User: The target is DsrE, a sulfur reduction protein from Archaea, and the binder is an antibody Fv made of VH and VL, each numbered sequentially along its own chain.
Target sequence: MKGKEEYIAVVAKDVESQFEALRVALGAVLEEHKSDLYILNHELDFDYMKKICDDCPEEFEDNLEFLTDMRGHLYSNVKENEKYNFTTLSMDEIMKKLKEYNVVIPY
Starting VH and VL sequences: VH: EVQLVESGGGLVQPGGSLRLSCAASGFTSKRRIVHWVRKAPGKGLEWVARIVPRFDYTRYADSVKGRFTISADTSKNTAYLQMNSLRAEDTAVYYCSRSIGIGQPFLGYWGQGTLVTVSS VL: DIQMTQSPSSLSASVGDRVTITCRASQDIGNDLAWYQEKPGKAPKLLIYSATSLQSGVPSRFSGSRSGTDFTLTISSLQPEDFATYYCQQVWDEPDTFGQGTKVEIK

The two are predicted to dock like this:
Amino acid sequence: MKGKEEYIAVVAKDVESQFEALRVALGAVLEEHKSDLYILNHELDFDYMKKICDDCPEEFEDNLEFLTDMRGHLYSNVKENEKYNFTTLSMDEIMKKLKEYNVVIPY
Amino acid sequence: EVQLVESGGGLVQPGGSLRLSCAASGFTSKRRIVHWVRKAPGKGLEWVARIVPRFDYTRYADSVKGRFTISADTSKNTAYLQMNSLRAEDTAVYYCSRSIGIGQPFLGYWGQGTLVTVSS
Amino acid sequence: DIQMTQSPSSLSASVGDRVTITCRASQDIGNDLAWYQEKPGKAPKLLIYSATSLQSGVPSRFSGSRSGTDFTLTISSLQPEDFATYYCQQVWDEPDTFGQGTKVEIK
């Protein structure tokens, strides 16, 4: 029985935060919570991820697949992120949706 | 070059067991998430189970929970479905399947299916 | 569980007809809806993903649309090879339920 399931949003507001925000969202699903990832006001930057480590771009792509296969959802207000299957929402829509979560984790 | 091949189907008595295999080839090494879907005679498609092997994360349809176990051997690029306490209503063609891409949990790759018949 | 109510159960149409098949989800599922084609003795084939996106290699006469929780598959000009059973599937939350199917018969 689920006794303490949280509905969690993890929000990345800049390029430096993308990699860890996804990792935190994935970790929350593995702990039996519902967790969604929001990428706000920037495109995913795989060149920046490569600066973190040589395999980090590939790890990020794998973690996106894992999150969605565990029914986490991907949102952004930047249309260009649709090529990675993010759902594009306006900032107004995002602000409404963020009120529906038990916990919002900003990065 | 992408290929999924199911095997292990056959005729079994009610209460019996079977183990299905799903061998994958041509996929990138990091994309090992596997689904099982079945189609019973005269019925529609039914999602059965999913595994994310990296995390040993498994999920099952209620109709099979407690009787079926999904597992994976990443060294052989193969997933398994252990089916115990089989019932007549488990008779179906069983497909393994994988998602089409990153962030896209839609089933784009399918094997040919393997028939399981549960009959006295 | 999320219920997917698909209609009609079957239909007969002539080559060249416009065919419309619908699915209704029992709750909001965003765009997490796929359409599959199944022919006897063959594995299902993905036609439409993310509610409206055409899968590579699928003829452009197939299209998908969404209005709230109502999803539609349209075949703009039915061809003889389109004789098949069509299924919707939601992938918003477990279990990944399918609609009951729509059998399309060519007259």
Everything said here about binding, structures included, is a computed change and not a measured one. The first mutation is VH I102P, in CDR-H3. What does Ile102 do, and how does proline fare?

Reply: Ile102 lies against the target's Glu61 and Leu64, on a helix, and its backbone hydrogen-bonds to the target's Asn85, in a loop. I102P is computed to be neutral, so the starting design stays the best so far. Pro102 keeps the contact with Glu61 but loses Leu64 and the backbone bond, while VH Arg32 now rests on Glu65. That new contact may offset part of the loss.

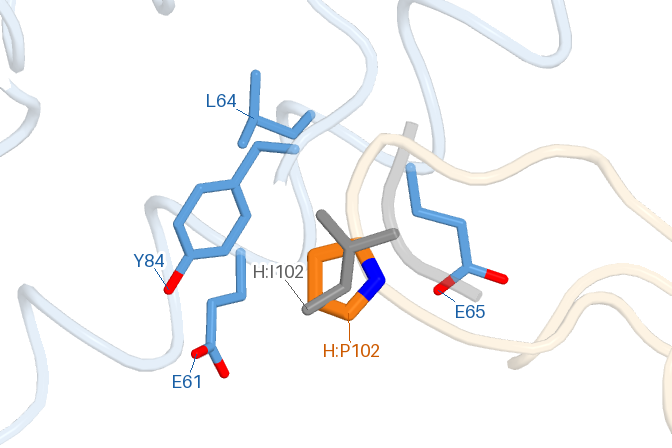
Close-up of VH I102P with the target's Glu61, Leu64, Glu65 and Tyr84; the old side chain is gray, the new one orange and the target blue. The close-ups each come from a single predicted structure, whose polar contacts are dashed; a bond that most other predictions lack is treated as absent in the text.

User: Next is VH Q104A, also in CDR-H3. What is given up there?

Reply: Gln104 hydrogen-bonds to the target's Asn85 and packs against it, a polar pair. By the score, the alanine design is neither superior nor inferior, and the best design so far is unchanged. Ala104 only grazes Glu65, Thr68 and Asn85. However, VH Phe106 now packs on Asn85 and VL Asp32 hydrogen-bonds to it, so neighbors probably take over some of the lost role.

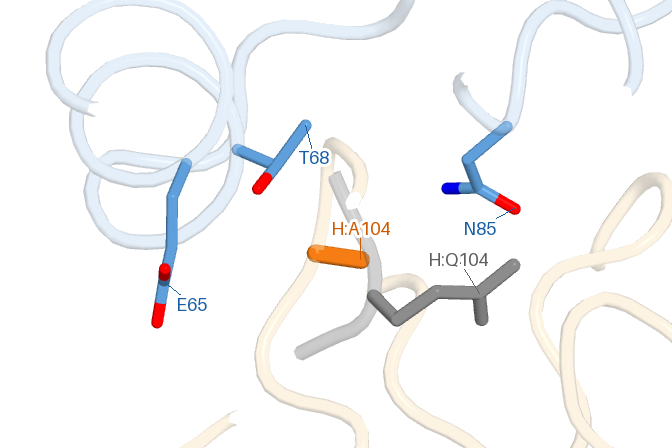
Close-up of VH Q104A with the target's Glu65, Thr68 and Asn85.

User: What about VH V52L, a slightly larger hydrophobic side chain in CDR-H2?

Reply: Val52 sits against the target's Phe66, on a helix. The swap to leucine is computed to leave binding about where it was, and it isn't carried forward. Leu52 still covers Phe66 and reaches Asp69 as well. The likely reason for so little change is that one greasy side chain replaces another, and the added neighbor is a charged residue that gains little from it.

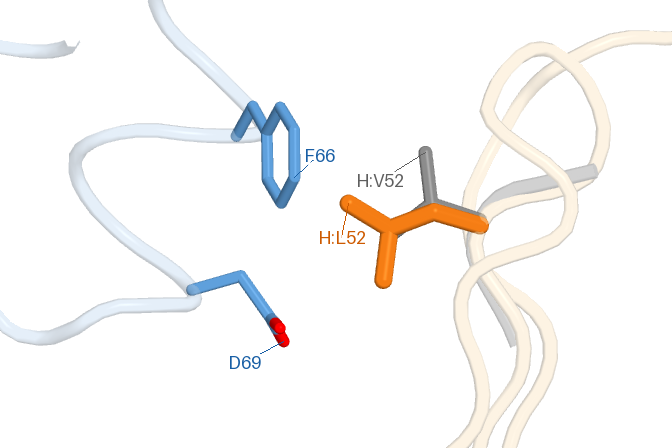
Close-up of VH V52L with the target's Phe66 and Asp69, the old binder laid onto the new complex.

User: VH R50F replaces a charged CDR-H2 residue with an aromatic one. What was the arginine doing?

Reply: The side chain of Arg50 hydrogen-bonds to the backbone of the target's Asp69 and packs on that residue, but it also sits near Arg71, another positive charge. The phenylalanine design comes out level with the best design so far, which stays in place. Phe50 makes no lasting contact of its own, though VH Ser99 picks up a hydrogen bond to Asp69. Perhaps losing the arginine's bond is balanced by removing its repulsion from Arg71.

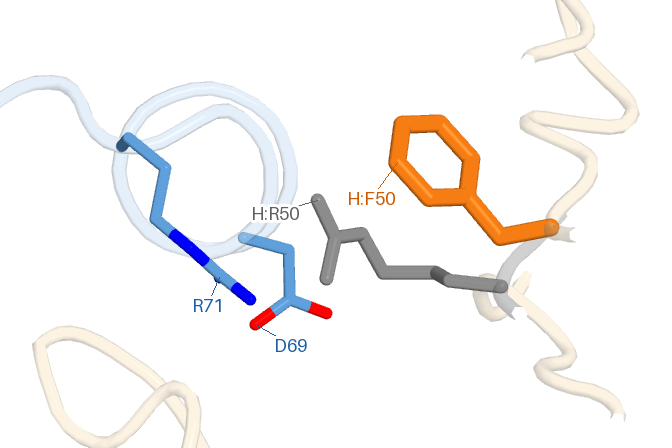
Close-up of VH R50F with the target's Asp69 and Arg71.

User: VH K30S removes a positive charge from CDR-H1. Does Lys30 matter?

Reply: Lys30 packs on the target's Glu58, an oppositely charged neighbor. Its loss is computed to make no real difference, so Lys30 remains in the best design so far. Ser30 doesn't hold on to the target, and the surrounding contacts reshuffle: VH Arg50 now lies on Arg71, while VH Gln104 leaves Asn85. The lysine's contact is probably worth little to the predicted binding.

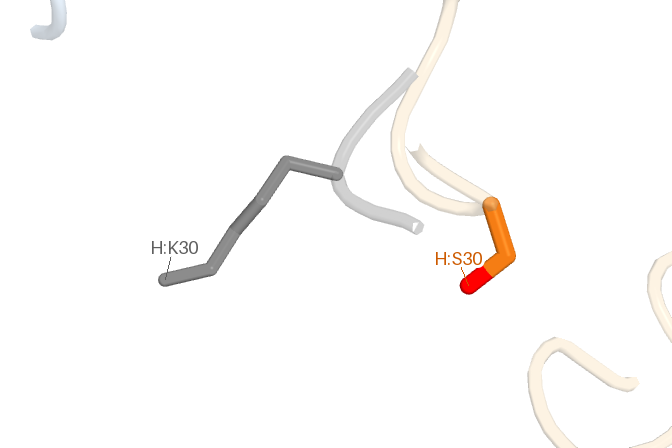
Close-up of VH K30S, the old binder laid onto the new complex, with no target residue close enough to be drawn.

User: Then VH S99T in CDR-H3, which adds a methyl group but keeps the hydroxyl?

Reply: Ser99 hydrogen-bonds to the target's Glu65, on a helix. The threonine design scores about the same, and serine is kept. Thr99 makes the same hydrogen bond, which fits the outcome: the polar group is preserved, and the extra methyl seems to find nothing useful.

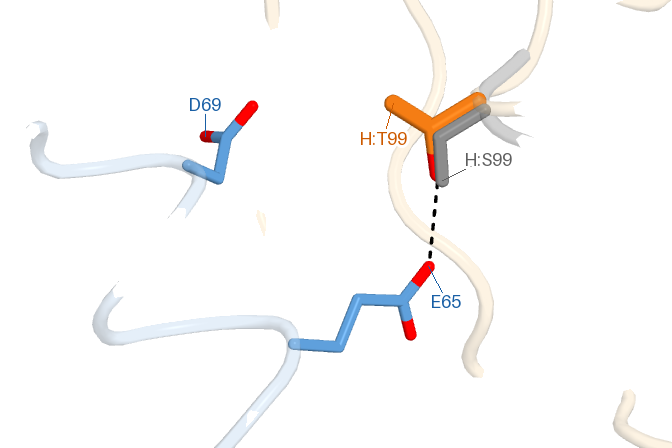
Close-up of VH S99T with the target's Glu65 and Asp69.

User: VL E94D shortens an acidic side chain in CDR-L3. What does Glu94 reach?

Reply: Very little: it brushes past the target's Asp69, Met70 and Arg71. Shortening it is computed to be neutral, and the best design so far still carries Glu94. Asp94 skims only Arg71. With the charge unchanged and the contacts slight on both sides, a small effect is what one would expect.

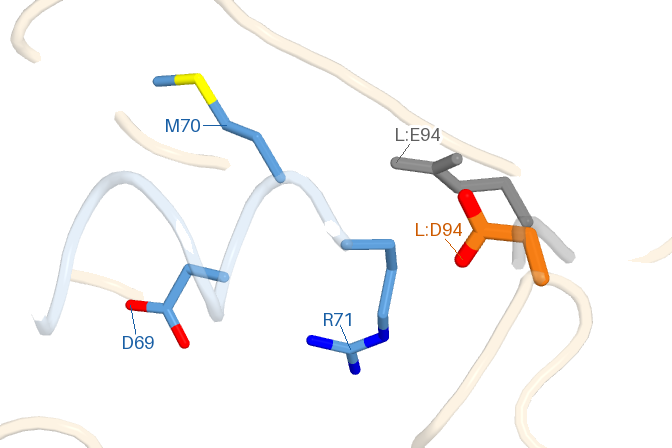
Close-up of VL E94D with the target's Asp69, Met70 and Arg71.

User: Now VL G30E, in CDR-L1. What was glycine doing there, and what does a glutamate do?

Reply: Gly30 has no side chain to offer and makes no stable contact with the target. G30E is computed to be favorable, and it is carried forward as the new best design so far. Glu30 forms a salt bridge with the target's Lys97, on a helix, and both hydrogen-bonds to and packs on Tyr75, in a strand. An acid facing a lysine is a natural match, which likely accounts for much of the gain.

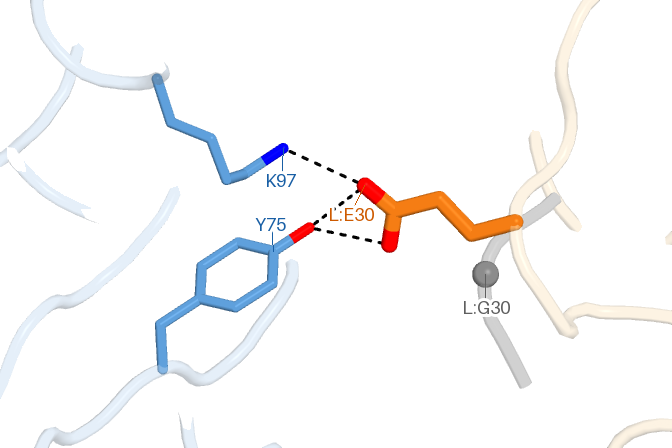
Close-up of VL G30E with the target's Tyr75 and Lys97.

User: With Glu30 in place, VH I102M returns to the CDR-H3 position where proline was tried. What happens with methionine?

Reply: Ile102 still packs on the target's Glu61 and Leu64, with its backbone bonded to Asn85. The methionine design is inferior by the score, so isoleucine stays. Met102 turns to Tyr84 instead and drops all of those contacts, and VH Gln104 loses its hydrogen bond to Asn85. VH Arg32 gains a salt bridge with Glu65, evidently without making up the difference. The lost contacts may contribute, but proline gave up several of them at no predicted cost, so they are not a full explanation.

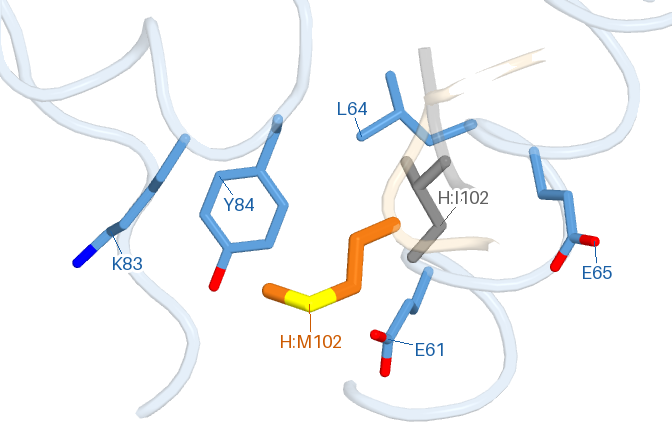
Close-up of VH I102M with the target's Glu61, Leu64, Glu65, Lys83 and Tyr84.

User: VH S99N puts a larger polar side chain where threonine was tried. How does it compare?

Reply: In the current best design, Ser99 hydrogen-bonds to the target's Asp69 rather than Glu65. Asparagine is computed to perform about equally, and it is not adopted. Asn99 makes only slight contact with Glu65 and Asp69. VL Asp32 loses its hydrogen bond to His73, but VH Arg32 gains a salt bridge with Asp62, which may balance the account.

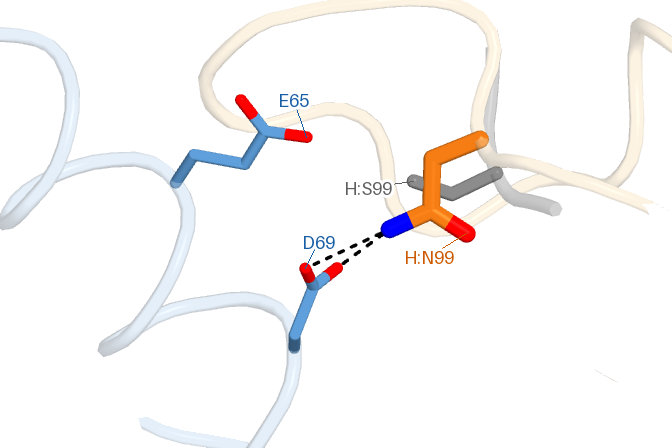
Close-up of VH S99N with the target's Glu65 and Asp69.

User: VH G103L puts a bulky hydrophobic residue in CDR-H3. What does Gly103 contribute?

Reply: Its backbone hydrogen-bonds to the target's Thr68, on a helix. G103L is computed to be unfavorable, and glycine is retained. Leu103 does pack on Tyr84 and Asn85, and its backbone bonds to Asn85. But VH Ile102 loses its own backbone bond to Asn85, and VH Gln104 loses contact with that residue entirely. The added bulk probably pushes the neighboring residues out of place.

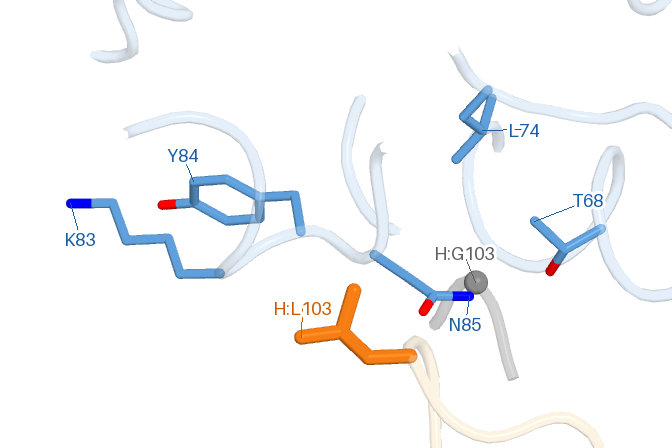
Close-up of VH G103L with the target's Thr68, Leu74, Lys83, Tyr84 and Asn85.

User: What about VH R59F, charge for aromatic at CDR-H2?

Reply: Arg59 forms a salt bridge with the target's Glu32. By the score, the phenylalanine design matches the best design so far without surpassing it, so Arg59 stays. Phe59 packs on Met70 instead. A hydrophobic contact seems to have been traded for a charged one at roughly equal predicted value.

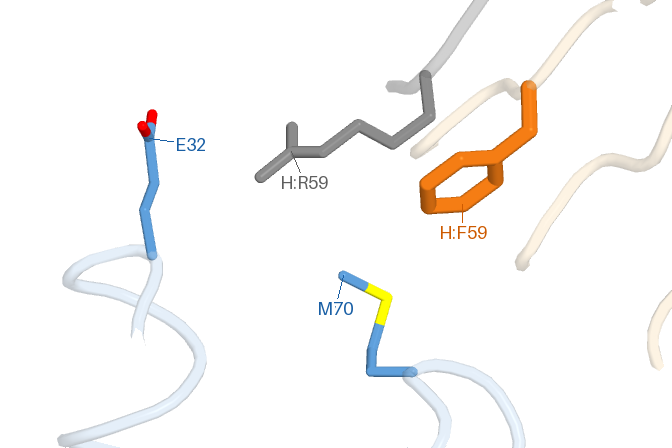
Close-up of VH R59F with the target's Glu32 and Met70.

User: And VH I33F, in CDR-H1?

Reply: Ile33 packs on the target's Phe66 and Asp69, both on a helix. Phenylalanine there is computed to change little, and isoleucine is kept. Phe33 stays against Asp69 but no longer against Phe66. Both side chains are hydrophobic, so the character of the site is preserved, and the larger ring brings no visible extra contact.

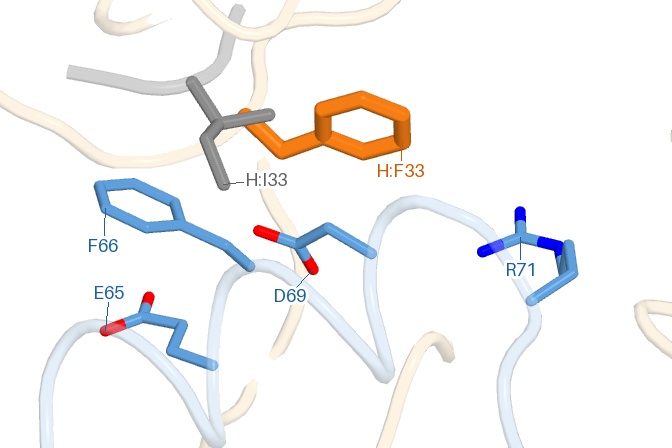
Close-up of VH I33F with the target's Glu65, Phe66, Asp69 and Arg71.

User: VH R31N removes another positive charge from CDR-H1. What is Arg31 touching?

Reply: It forms salt bridges with the target's Asp62 and Glu65, and packs on those two and Phe66. R31N is superior by the score and becomes the new best design so far, alongside Glu30 in VL. Asn31 hydrogen-bonds to Glu65 and still packs on Glu65 and Phe66. Charge alone would have favored arginine beside two acids, so the contacts don't explain this gain.

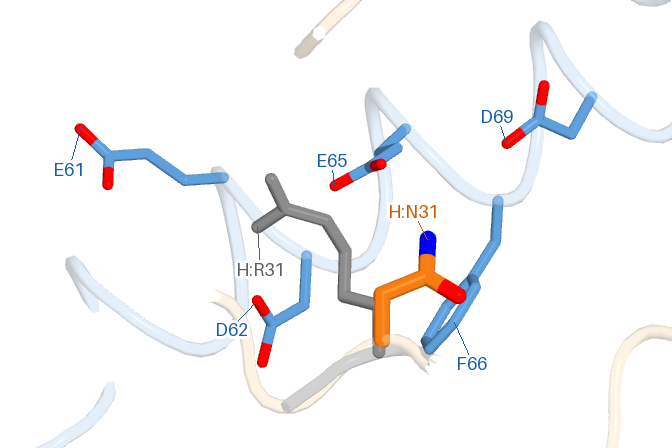
Close-up of VH R31N with the target's Glu61, Asp62, Glu65, Phe66 and Asp69.

User: VL D93S takes a negative charge out of CDR-L3. What did it pair with?

Reply: Asp93 forms a salt bridge with the target's Lys34, in a strand. Even so, the serine design is computed to be on a par with the best design so far, which keeps Asp93. Ser93 only lightly touches Lys34 and Arg71. The salt bridge is probably worth little here, perhaps because it is exposed to water.

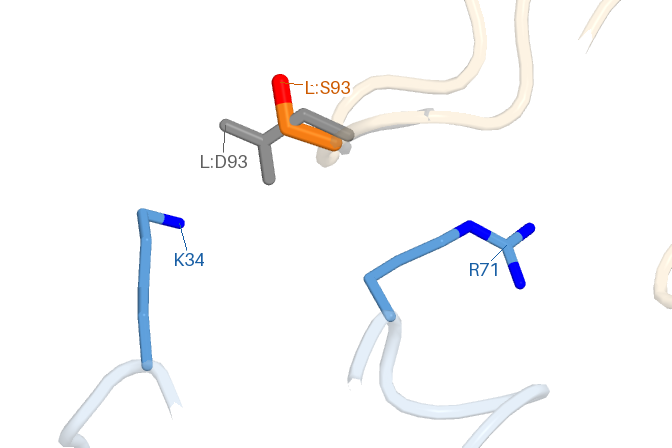
Close-up of VL D93S with the target's Lys34 and Arg71.

User: VH S29T is another small change, this time in CDR-H1. What does Ser29 do?

Reply: It hydrogen-bonds to the target's Glu65. Threonine is computed to be unfavorable, so Ser29 stays. Thr29 loses touch with the target, and VH Asn31 no longer packs on Phe66. VH Arg32 gains salt bridges with Asp62 and Glu65, but they don't rescue the score. Threonine also has a hydroxyl, so its extra bulk may be what costs the hydrogen bond.

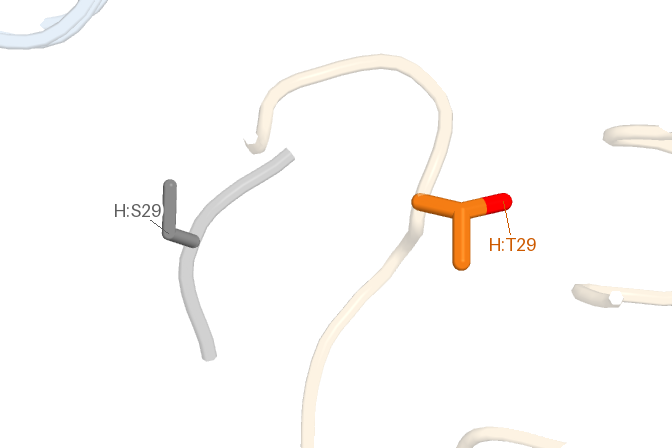
Close-up of VH S29T, the old binder laid onto the new complex, with no target residue close enough to be drawn.

User: VH Y57W swaps one aromatic for a larger one in CDR-H2. What does Tyr57 cover?

Reply: Tyr57 packs on the target's Met70, at a helix. The tryptophan design is computed to be favorable and replaces the best design so far. Trp57 keeps Met70 and extends over Val29 and Leu30. VH Arg50 loses its hydrogen bond to the backbone of Asp69, and VH Gln104 loses its bond to Asn85, yet the balance is still positive. A broad aromatic surface over three hydrophobic residues is the likeliest reason.

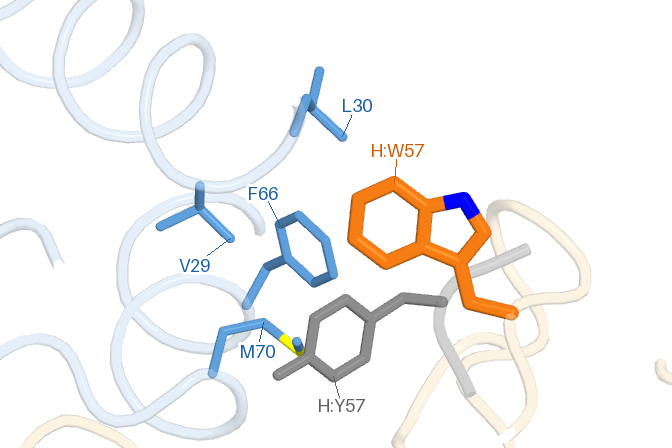
Close-up of VH Y57W with the target's Val29, Leu30, Phe66 and Met70.

User: Which design finishes best, and how does it compare with the start?

Reply: The one with VL G30E, VH R31N and VH Y57W. It is superior to the start by a wide margin in the score, and its predicted interface is a confident one.
Final VH and VL sequences: VH: EVQLVESGGGLVQPGGSLRLSCAASGFTSKNRIVHWVRKAPGKGLEWVARIVPRFDWTRYADSVKGRFTISADTSKNTAYLQMNSLRAEDTAVYYCSRSIGIGQPFLGYWGQGTLVTVSS VL: DIQMTQSPSSLSASVGDRVTITCRASQDIENDLAWYQEKPGKAPKLLIYSATSLQSGVPSRFSGSRSGTDFTLTISSLQPEDFATYYCQQVWDEPDTFGQGTKVEIK

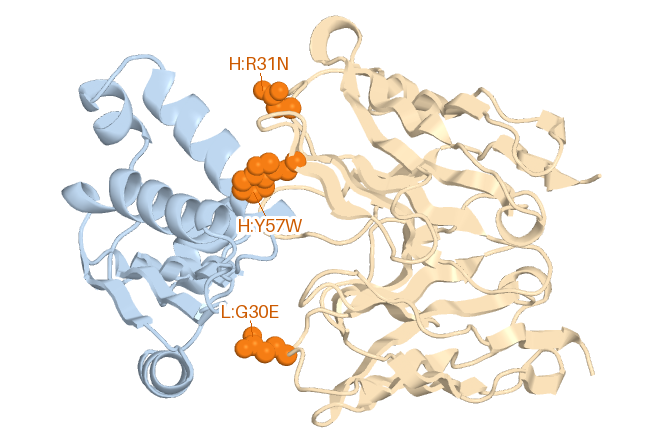
The whole final complex, with the target pale blue, the binder pale orange and the side chains that differ from the start as orange spheres.

User: So what does this target want from a binder?

Reply: The predictions favor a large aromatic at VH 57, over the hydrophobic patch of Val29, Leu30 and Met70. Nearby, VH Val52 and Phe55 cover Phe66; leucine serves about as well at 52, while 55 is untested. They also favor an acid at VL 30, facing Lys97 and Tyr75, although Glu100 lies close enough to repel it a little.

Against the acidic helix around Glu65, small polar residues do well: serine at VH 29, and asparagine rather than arginine at VH 31, for reasons the contacts leave open. VH Arg32 pairs with Glu65 in the final design, but no mutation tests it.

In CDR-H3, the predictions favor keeping glycine at VH 103 and avoiding bulk there. At VH 102, isoleucine or proline is preferable to methionine. Single changes at VH 30, 33, 50, 59, 99 and 104, and at VL 93 and 94, make little predicted difference, so a visible contact, even a salt bridge, is no guarantee of value. VL Asp32, Trp92 and Asp96 touch His73, Lys34 and Arg71 in the final model and look worth keeping, though they too are untested.